Q: The target is the HPr-rel-A system PqqD family peptide chaperone from Ectothiorhodospira mobilis.

Target sequence: MQWRLHPDGVLLRSWQDGAAAFHGGAGDIYVLSPLCGAILERMQSSRAWCLESLADRLLAECDAPPPGEDWCDLVRRALESMERLRLIERQE

Starting nanobody, numbered sequentially along the chain: QVQLVESGGGLVQPGGSLRLSCAASGFTYSSITMGWFRQDPGKEREFVAALNLRNGNPAYADSVKGRFTISRDNAKNTLYLQMNNPKPEDTAVYYCARDLIGFGRFTAESVAYWGQGTQVTVSS

A: All structures and binding changes discussed here are computed predictions, not laboratory measurements.

Q: The first variant is F27H+F103G+Y113W. Binder F27 has no steady target contact, F103 rests on target V31 and shares a backbone hydrogen bond with it, and Y113 leans on target R77. Is this an upgrade over the starting design, our reference?

A: No, it's a large predicted downgrade. No reliable bound arrangement emerges, so there are no new contacts to read. Glycine removes the ring at 103 and may loosen the binder's CDR3 loop, but the swaps can't be judged separately.

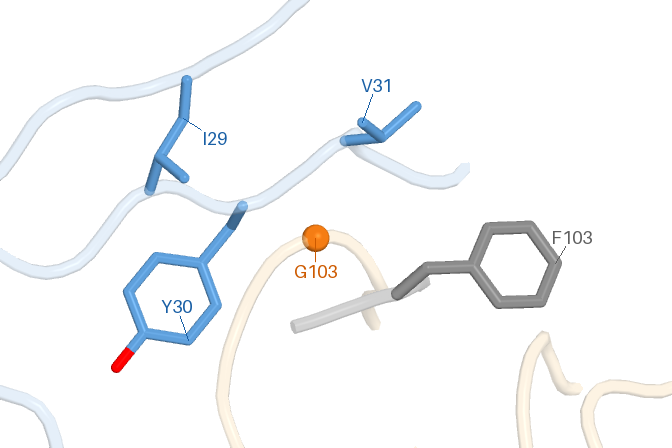
F103G overlaid on the reference pose near target I29, Y30 and V31, with the old side chain gray, the new residue orange and target residues blue. Here and below, any dashes link polar atoms that lie close in one sampled model; some don't hold up in repeat predictions, and the text doesn't count them.

Q: In G102A+A112D, the original glycine just grazes target V31, L32 and S33, while the backbone of binder A112 hydrogen-bonds to target R77. Does this variant bind less or more avidly than the reference?

A: Far less avidly, by prediction, with no dependable placement on the target. The swaps add a methyl group and a negative charge, and the old contacts don't reveal which matters.

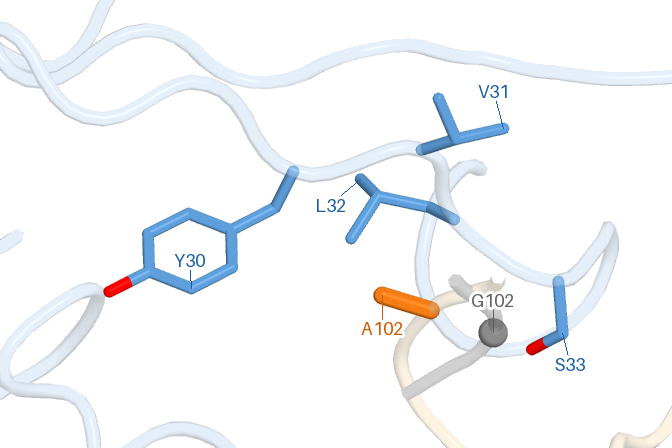
G102A beside target Y30, V31, L32 and S33.

Q: I only have budget for better binding. Binder L100 lies against target L74, R77 and A78, and I101 against target Y30, S81, M82 and L85. Both backbones bond to target S33, while binder Y113 meets target R77. Does L100V+I101V+Y113D qualify?

A: It doesn't; predicted binding drops sharply, and the complex is uncertain. Shortening neighboring hydrophobic side chains while also removing an aromatic ring may sacrifice too much packing at once.

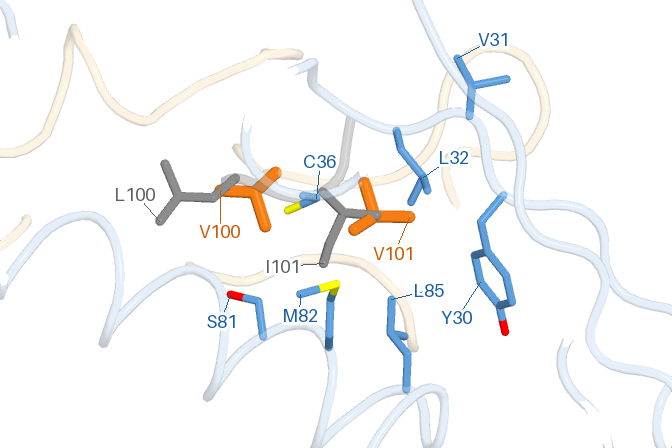
L100V and I101V near target Y30, C36, S81, M82 and L85.

Q: Is S31G+L100M+A112F an upgrade? Binder S31, in CDR1, has no lasting contact, L100 sits against the target helix carrying L74 and A78, and A112 bonds through its backbone to target R77.

A: No, it's a steep downgrade in the prediction, with no convincing fit. Flexible methionine may match that helix less well than leucine, or phenylalanine may crowd position 112.

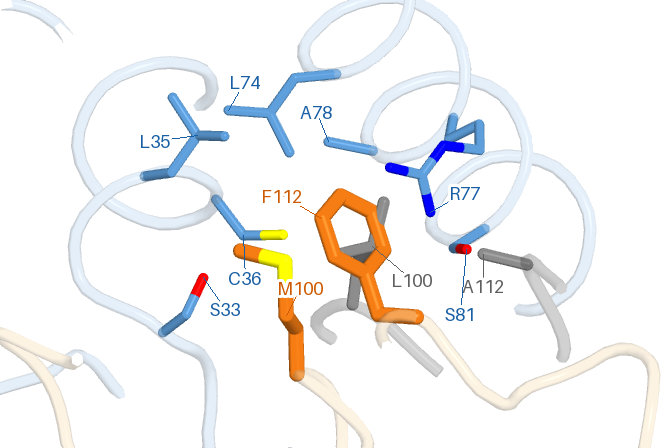
L100M and A112F near target L74, R77, A78 and S81.

Q: F103I+R105T changes the ring lying on target V31 and the arginine forming a salt bridge with target D28. Is binding less or more avid?

A: It's expected to be much less avid, and no clear binding mode appears. Threonine can't keep the charge pair, and branched isoleucine may be a poor substitute for a flat ring.

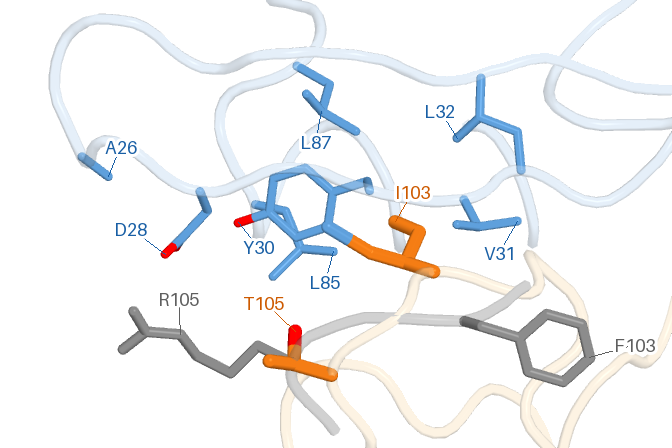
F103I and R105T near target D28, Y30, V31 and L32.

Q: Does S31A+Y113H earn a place in the budget? Binder S31 has no regular partner, and Y113 rests against target R77.

A: It doesn't; computed binding falls a long way, leaving the contacts unknown. Histidine offers arginine a smaller ring to lie against, a plausible cost, although an effect of S31A can't be excluded.

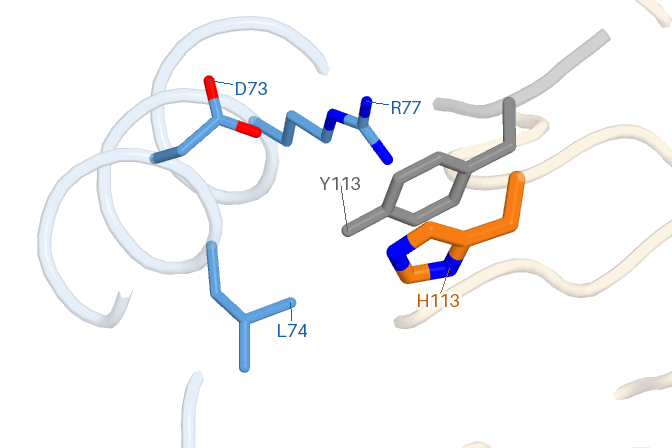
Y113H beside target D73, L74 and R77.

Q: V111A+Y113W alters the valine whose backbone bonds to target R84 and the tyrosine next to target R77. Is that a step up?

A: No, it's a big predicted step down, without a trustworthy complex. Alanine can make the same backbone bond, so the cause may be a change in loop shape or the bulk of tryptophan.

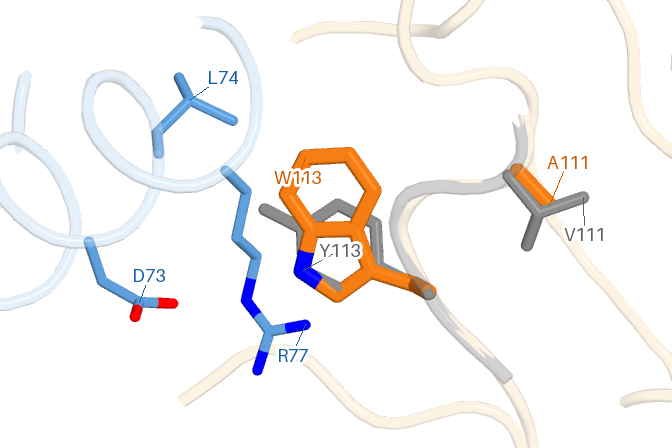
V111A and Y113W overlaid on the reference pose, with target D73, L74 and R77.

Q: Binder I101 nestles among target Y30, S81, M82 and L85, and V111 makes its backbone bond to target R84. Does I101N+V111Q bind less or more avidly?

A: Much less avidly, as modelled, and its position is unresolved. Both swaps replace hydrocarbon with a polar amide. That may be especially costly at 101, where the surroundings are largely hydrophobic.

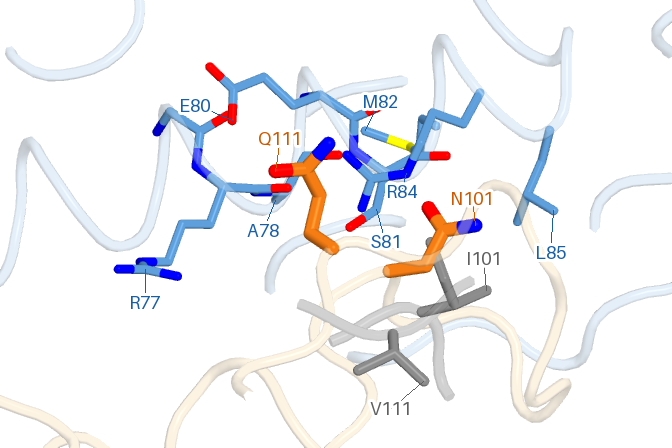
I101N and V111Q overlaid on the reference pose near target S81, M82, R84 and L85.

Q: Is R54Q+F103I+T107G worth funding? Binder R54, in CDR2, makes no consistent contact, F103 pairs with target V31, and T107 only brushes target L85.

A: It isn't; predicted binding goes far down, and no credible fit is found. This is another loss involving F103I, which suggests the ring matters, though that swap is again accompanied by others.

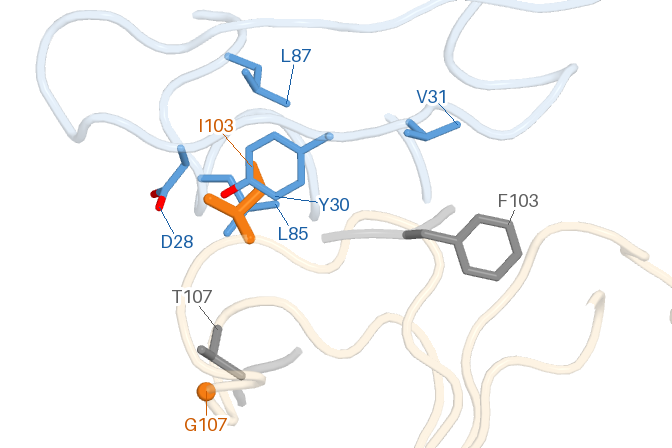
F103I and T107G overlaid on the reference pose near target Y30, V31, L85 and L87.

Q: F27G+I101D replaces a CDR1 phenylalanine with no steady contact and the isoleucine against target M82 and L85. Is it an upgrade?

A: No, it's a severe computed downgrade, with no settled pose. Burying aspartate's charge among hydrophobic groups is probably expensive, and glycine could also destabilize CDR1.

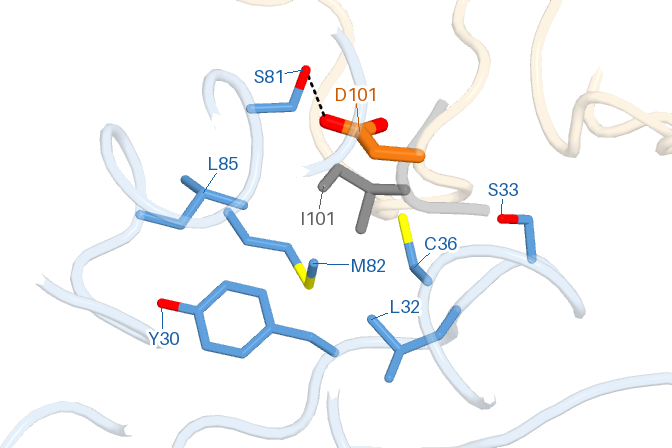
I101D among target Y30, C36, S81, M82 and L85.

Q: Binder F103 engages target V31, R105 pairs with target D28, and E109 touches target R84 and bonds to it through the backbone. Is F103W+R105S+E109D less or more avid?

A: Far less avid, the prediction says, and it can't be placed reliably. A larger ring, a missing positive charge and a shorter acid arrive together, so the cause stays open.

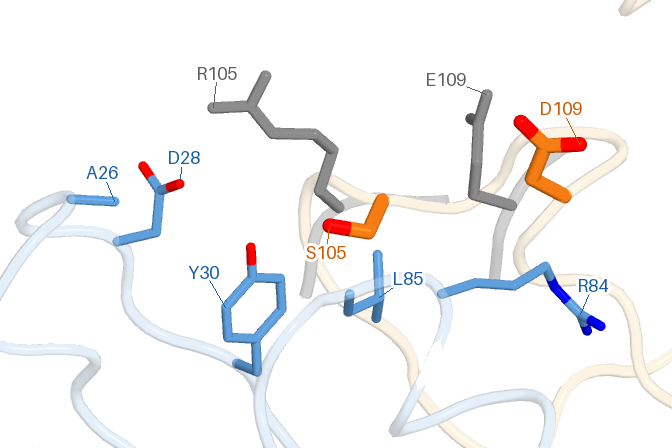
R105S and E109D near target D28, Y30, R84 and L85.

Q: Does L100F+E109D make the budget? The leucine fits against target L74, R77 and A78, and the glutamate lies along target R84.

A: It doesn't; modelled binding is much weaker, with no well-defined interface. Phenylalanine may be too bulky for leucine's place on the helix, but E109D could also contribute.

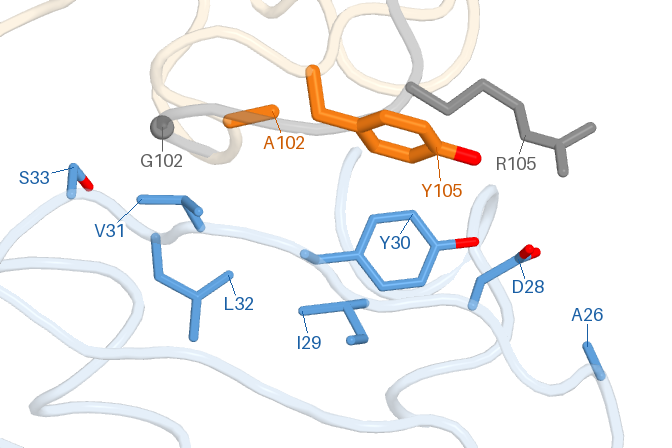
L100F and E109D overlaid on the reference pose near target L74, R77, A78 and R84.

Q: Is it an upgrade to change the glycine skimming target V31, L32 and S33 along with the arginine paired to target D28, as in G102A+R105Y?

A: No, it's a large predicted downgrade, and the bound arrangement is unclear. The added methyl may fit poorly in this version of the loop, or tyrosine may not suit position 105.

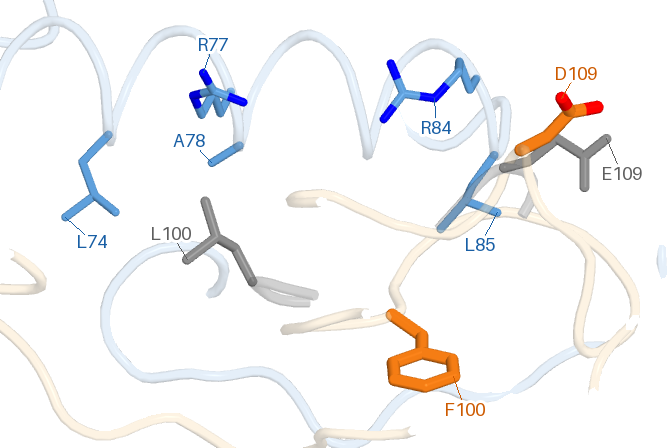
L100F and E109D overlaid on the reference pose, with target L74, R77, A78, R84 and L85.

Q: Next is Y29F+I101V+G102A. Binder Y29 touches target L35 and L74, I101 reaches target Y30, S81, M82 and L85, and G102 makes only glancing contact. Does it bind less or more avidly?

A: More avidly, by prediction, so it becomes the reference. Binder V101 keeps the backbone pairing with target S33, adds another hydrogen bond to it, and sits among target C36, S81, M82 and L85. It gives up target Y30, which binder A102 now touches. Binder F29 has no steady contact, but R98 gains a salt bridge to target E69, and F103 spreads onto target L32 and S33. Since I101V and G102A each appear in losing variants, they may work as a pair, with the smaller valine making room for alanine.

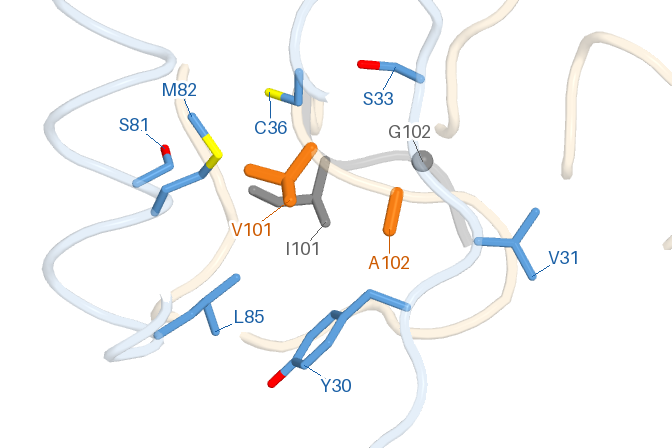
I101V and G102A near target Y30, S33, C36, M82 and L85.

Q: Does T33S+A112D qualify for the budget against this new reference? Binder T33 has no stable contact, and A112 has its backbone bond to target R77.

A: It qualifies; predicted binding goes up, and both swaps join the reference. Binder D112 keeps the bond and now also lies against target R77, while binder S33 still has no partner. Binder Y113 gains a hydrogen bond to target R77, and binder S31 meets target P34. In exchange, binder R105 loses target D28, and F103 loses its packing against target V31. An acid plausibly suits the positive arginine, although no salt bridge appears there and T33S may help indirectly.

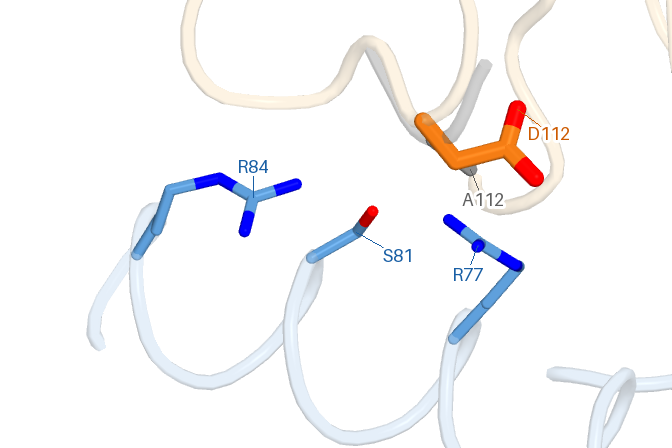
A112D beside target R77, S81 and R84.

Q: Binder D112 and Y113 both touch and hydrogen-bond to target R77. Is D112Q+Y113N an upgrade?

A: No, it's a major predicted downgrade, with no reliable complex. Removing both the negative charge and the aromatic ring probably leaves that arginine poorly accommodated.

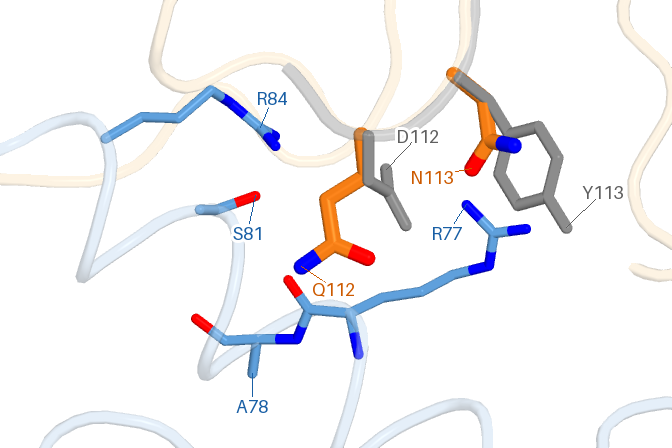
D112Q and Y113N overlaid on the reference pose near target R77, A78, S81 and R84.

Q: S33T+V101I+D112A restores starting residues. Binder S33 has no steady contact, V101 sits by target C36, S81, M82 and L85, and D112 adjoins target R77. Is binding less or more avid?

A: Far less avid in the prediction, with no secure placement. This sequence differs from the earlier Y29F+I101V+G102A reference only in having isoleucine at 101, so valine matters in that setting. Every variant combining I101 with A102 fares badly, which fits the idea of crowding near target Y30.

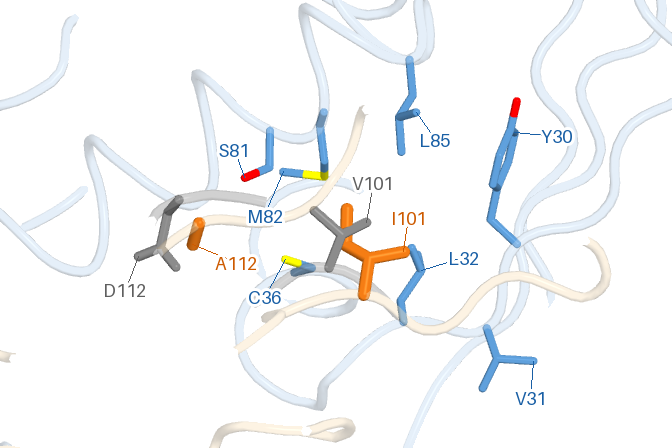
V101I and D112A, with target Y30, C36, S81, M82 and L85.

Q: Binder S30 scarcely reaches target P66, while F103 pairs with the backbone of target V31 and covers target L32, S33 and P34. Does S30W+F103D merit the spending?

A: It doesn't; expected binding falls steeply, and the new contacts can't be assigned. A small charged side chain probably can't replace the ring's packing, and tryptophan may add crowding.

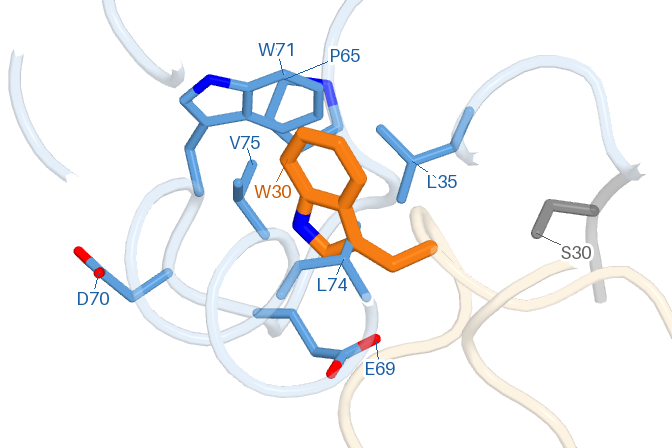
S30W overlaid on the reference pose near target L35, P65, E69, W71 and L74.

Q: Which design is best overall?

A: The one carrying Y29F+T33S+I101V+G102A+A112D. It is predicted to bind far better than the start, with a confidently modelled interface.

Its sequence: QVQLVESGGGLVQPGGSLRLSCAASGFTFSSISMGWFRQDPGKEREFVAALNLRNGNPAYADSVKGRFTISRDNAKNTLYLQMNNPKPEDTAVYYCARDLVAFGRFTAESVDYWGQGTQVTVSS

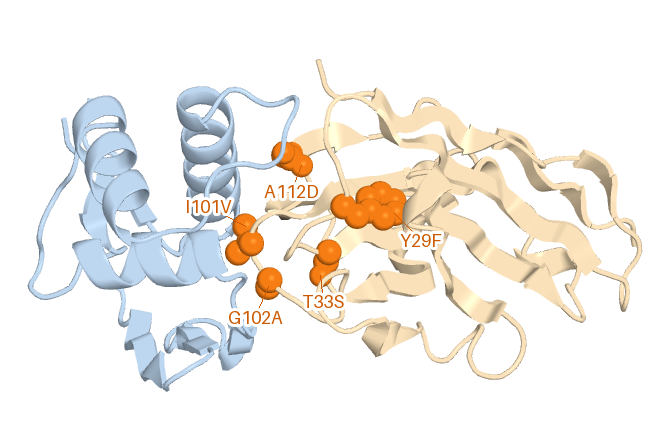
The final complex, with the target pale blue, the binder pale orange and side chains that differ from the start as orange spheres.

Q: What does this target want from a binder?

A: The predictions favor an interface carried mainly by CDR3. Binder residues 100 to 103 make backbone hydrogen bonds to target V31 and S33 and supply closely sized hydrophobic groups. Leucine at 100 fits target L74, R77 and A78, valine at 101 fits target C36, M82 and L85, alanine at 102 meets target Y30, and phenylalanine at 103 covers target L32 to P34.

Further along, the backbone of binder residues 109 to 112 bonds to target R77, S81 and R84, with aspartate at 112 and tyrosine at 113 favored around target R77. At the edge, binder R98 forms a salt bridge with target E69, which binder V2 and F27 also touch. The salt bridge to target D28 appears dispensable.

The predictions argue against polar residues at 101, isoleucine there beside alanine at 102, and replacing binder L100, F103 or Y113. Most of those warnings rest on combined swaps, so they are less certain for any single position.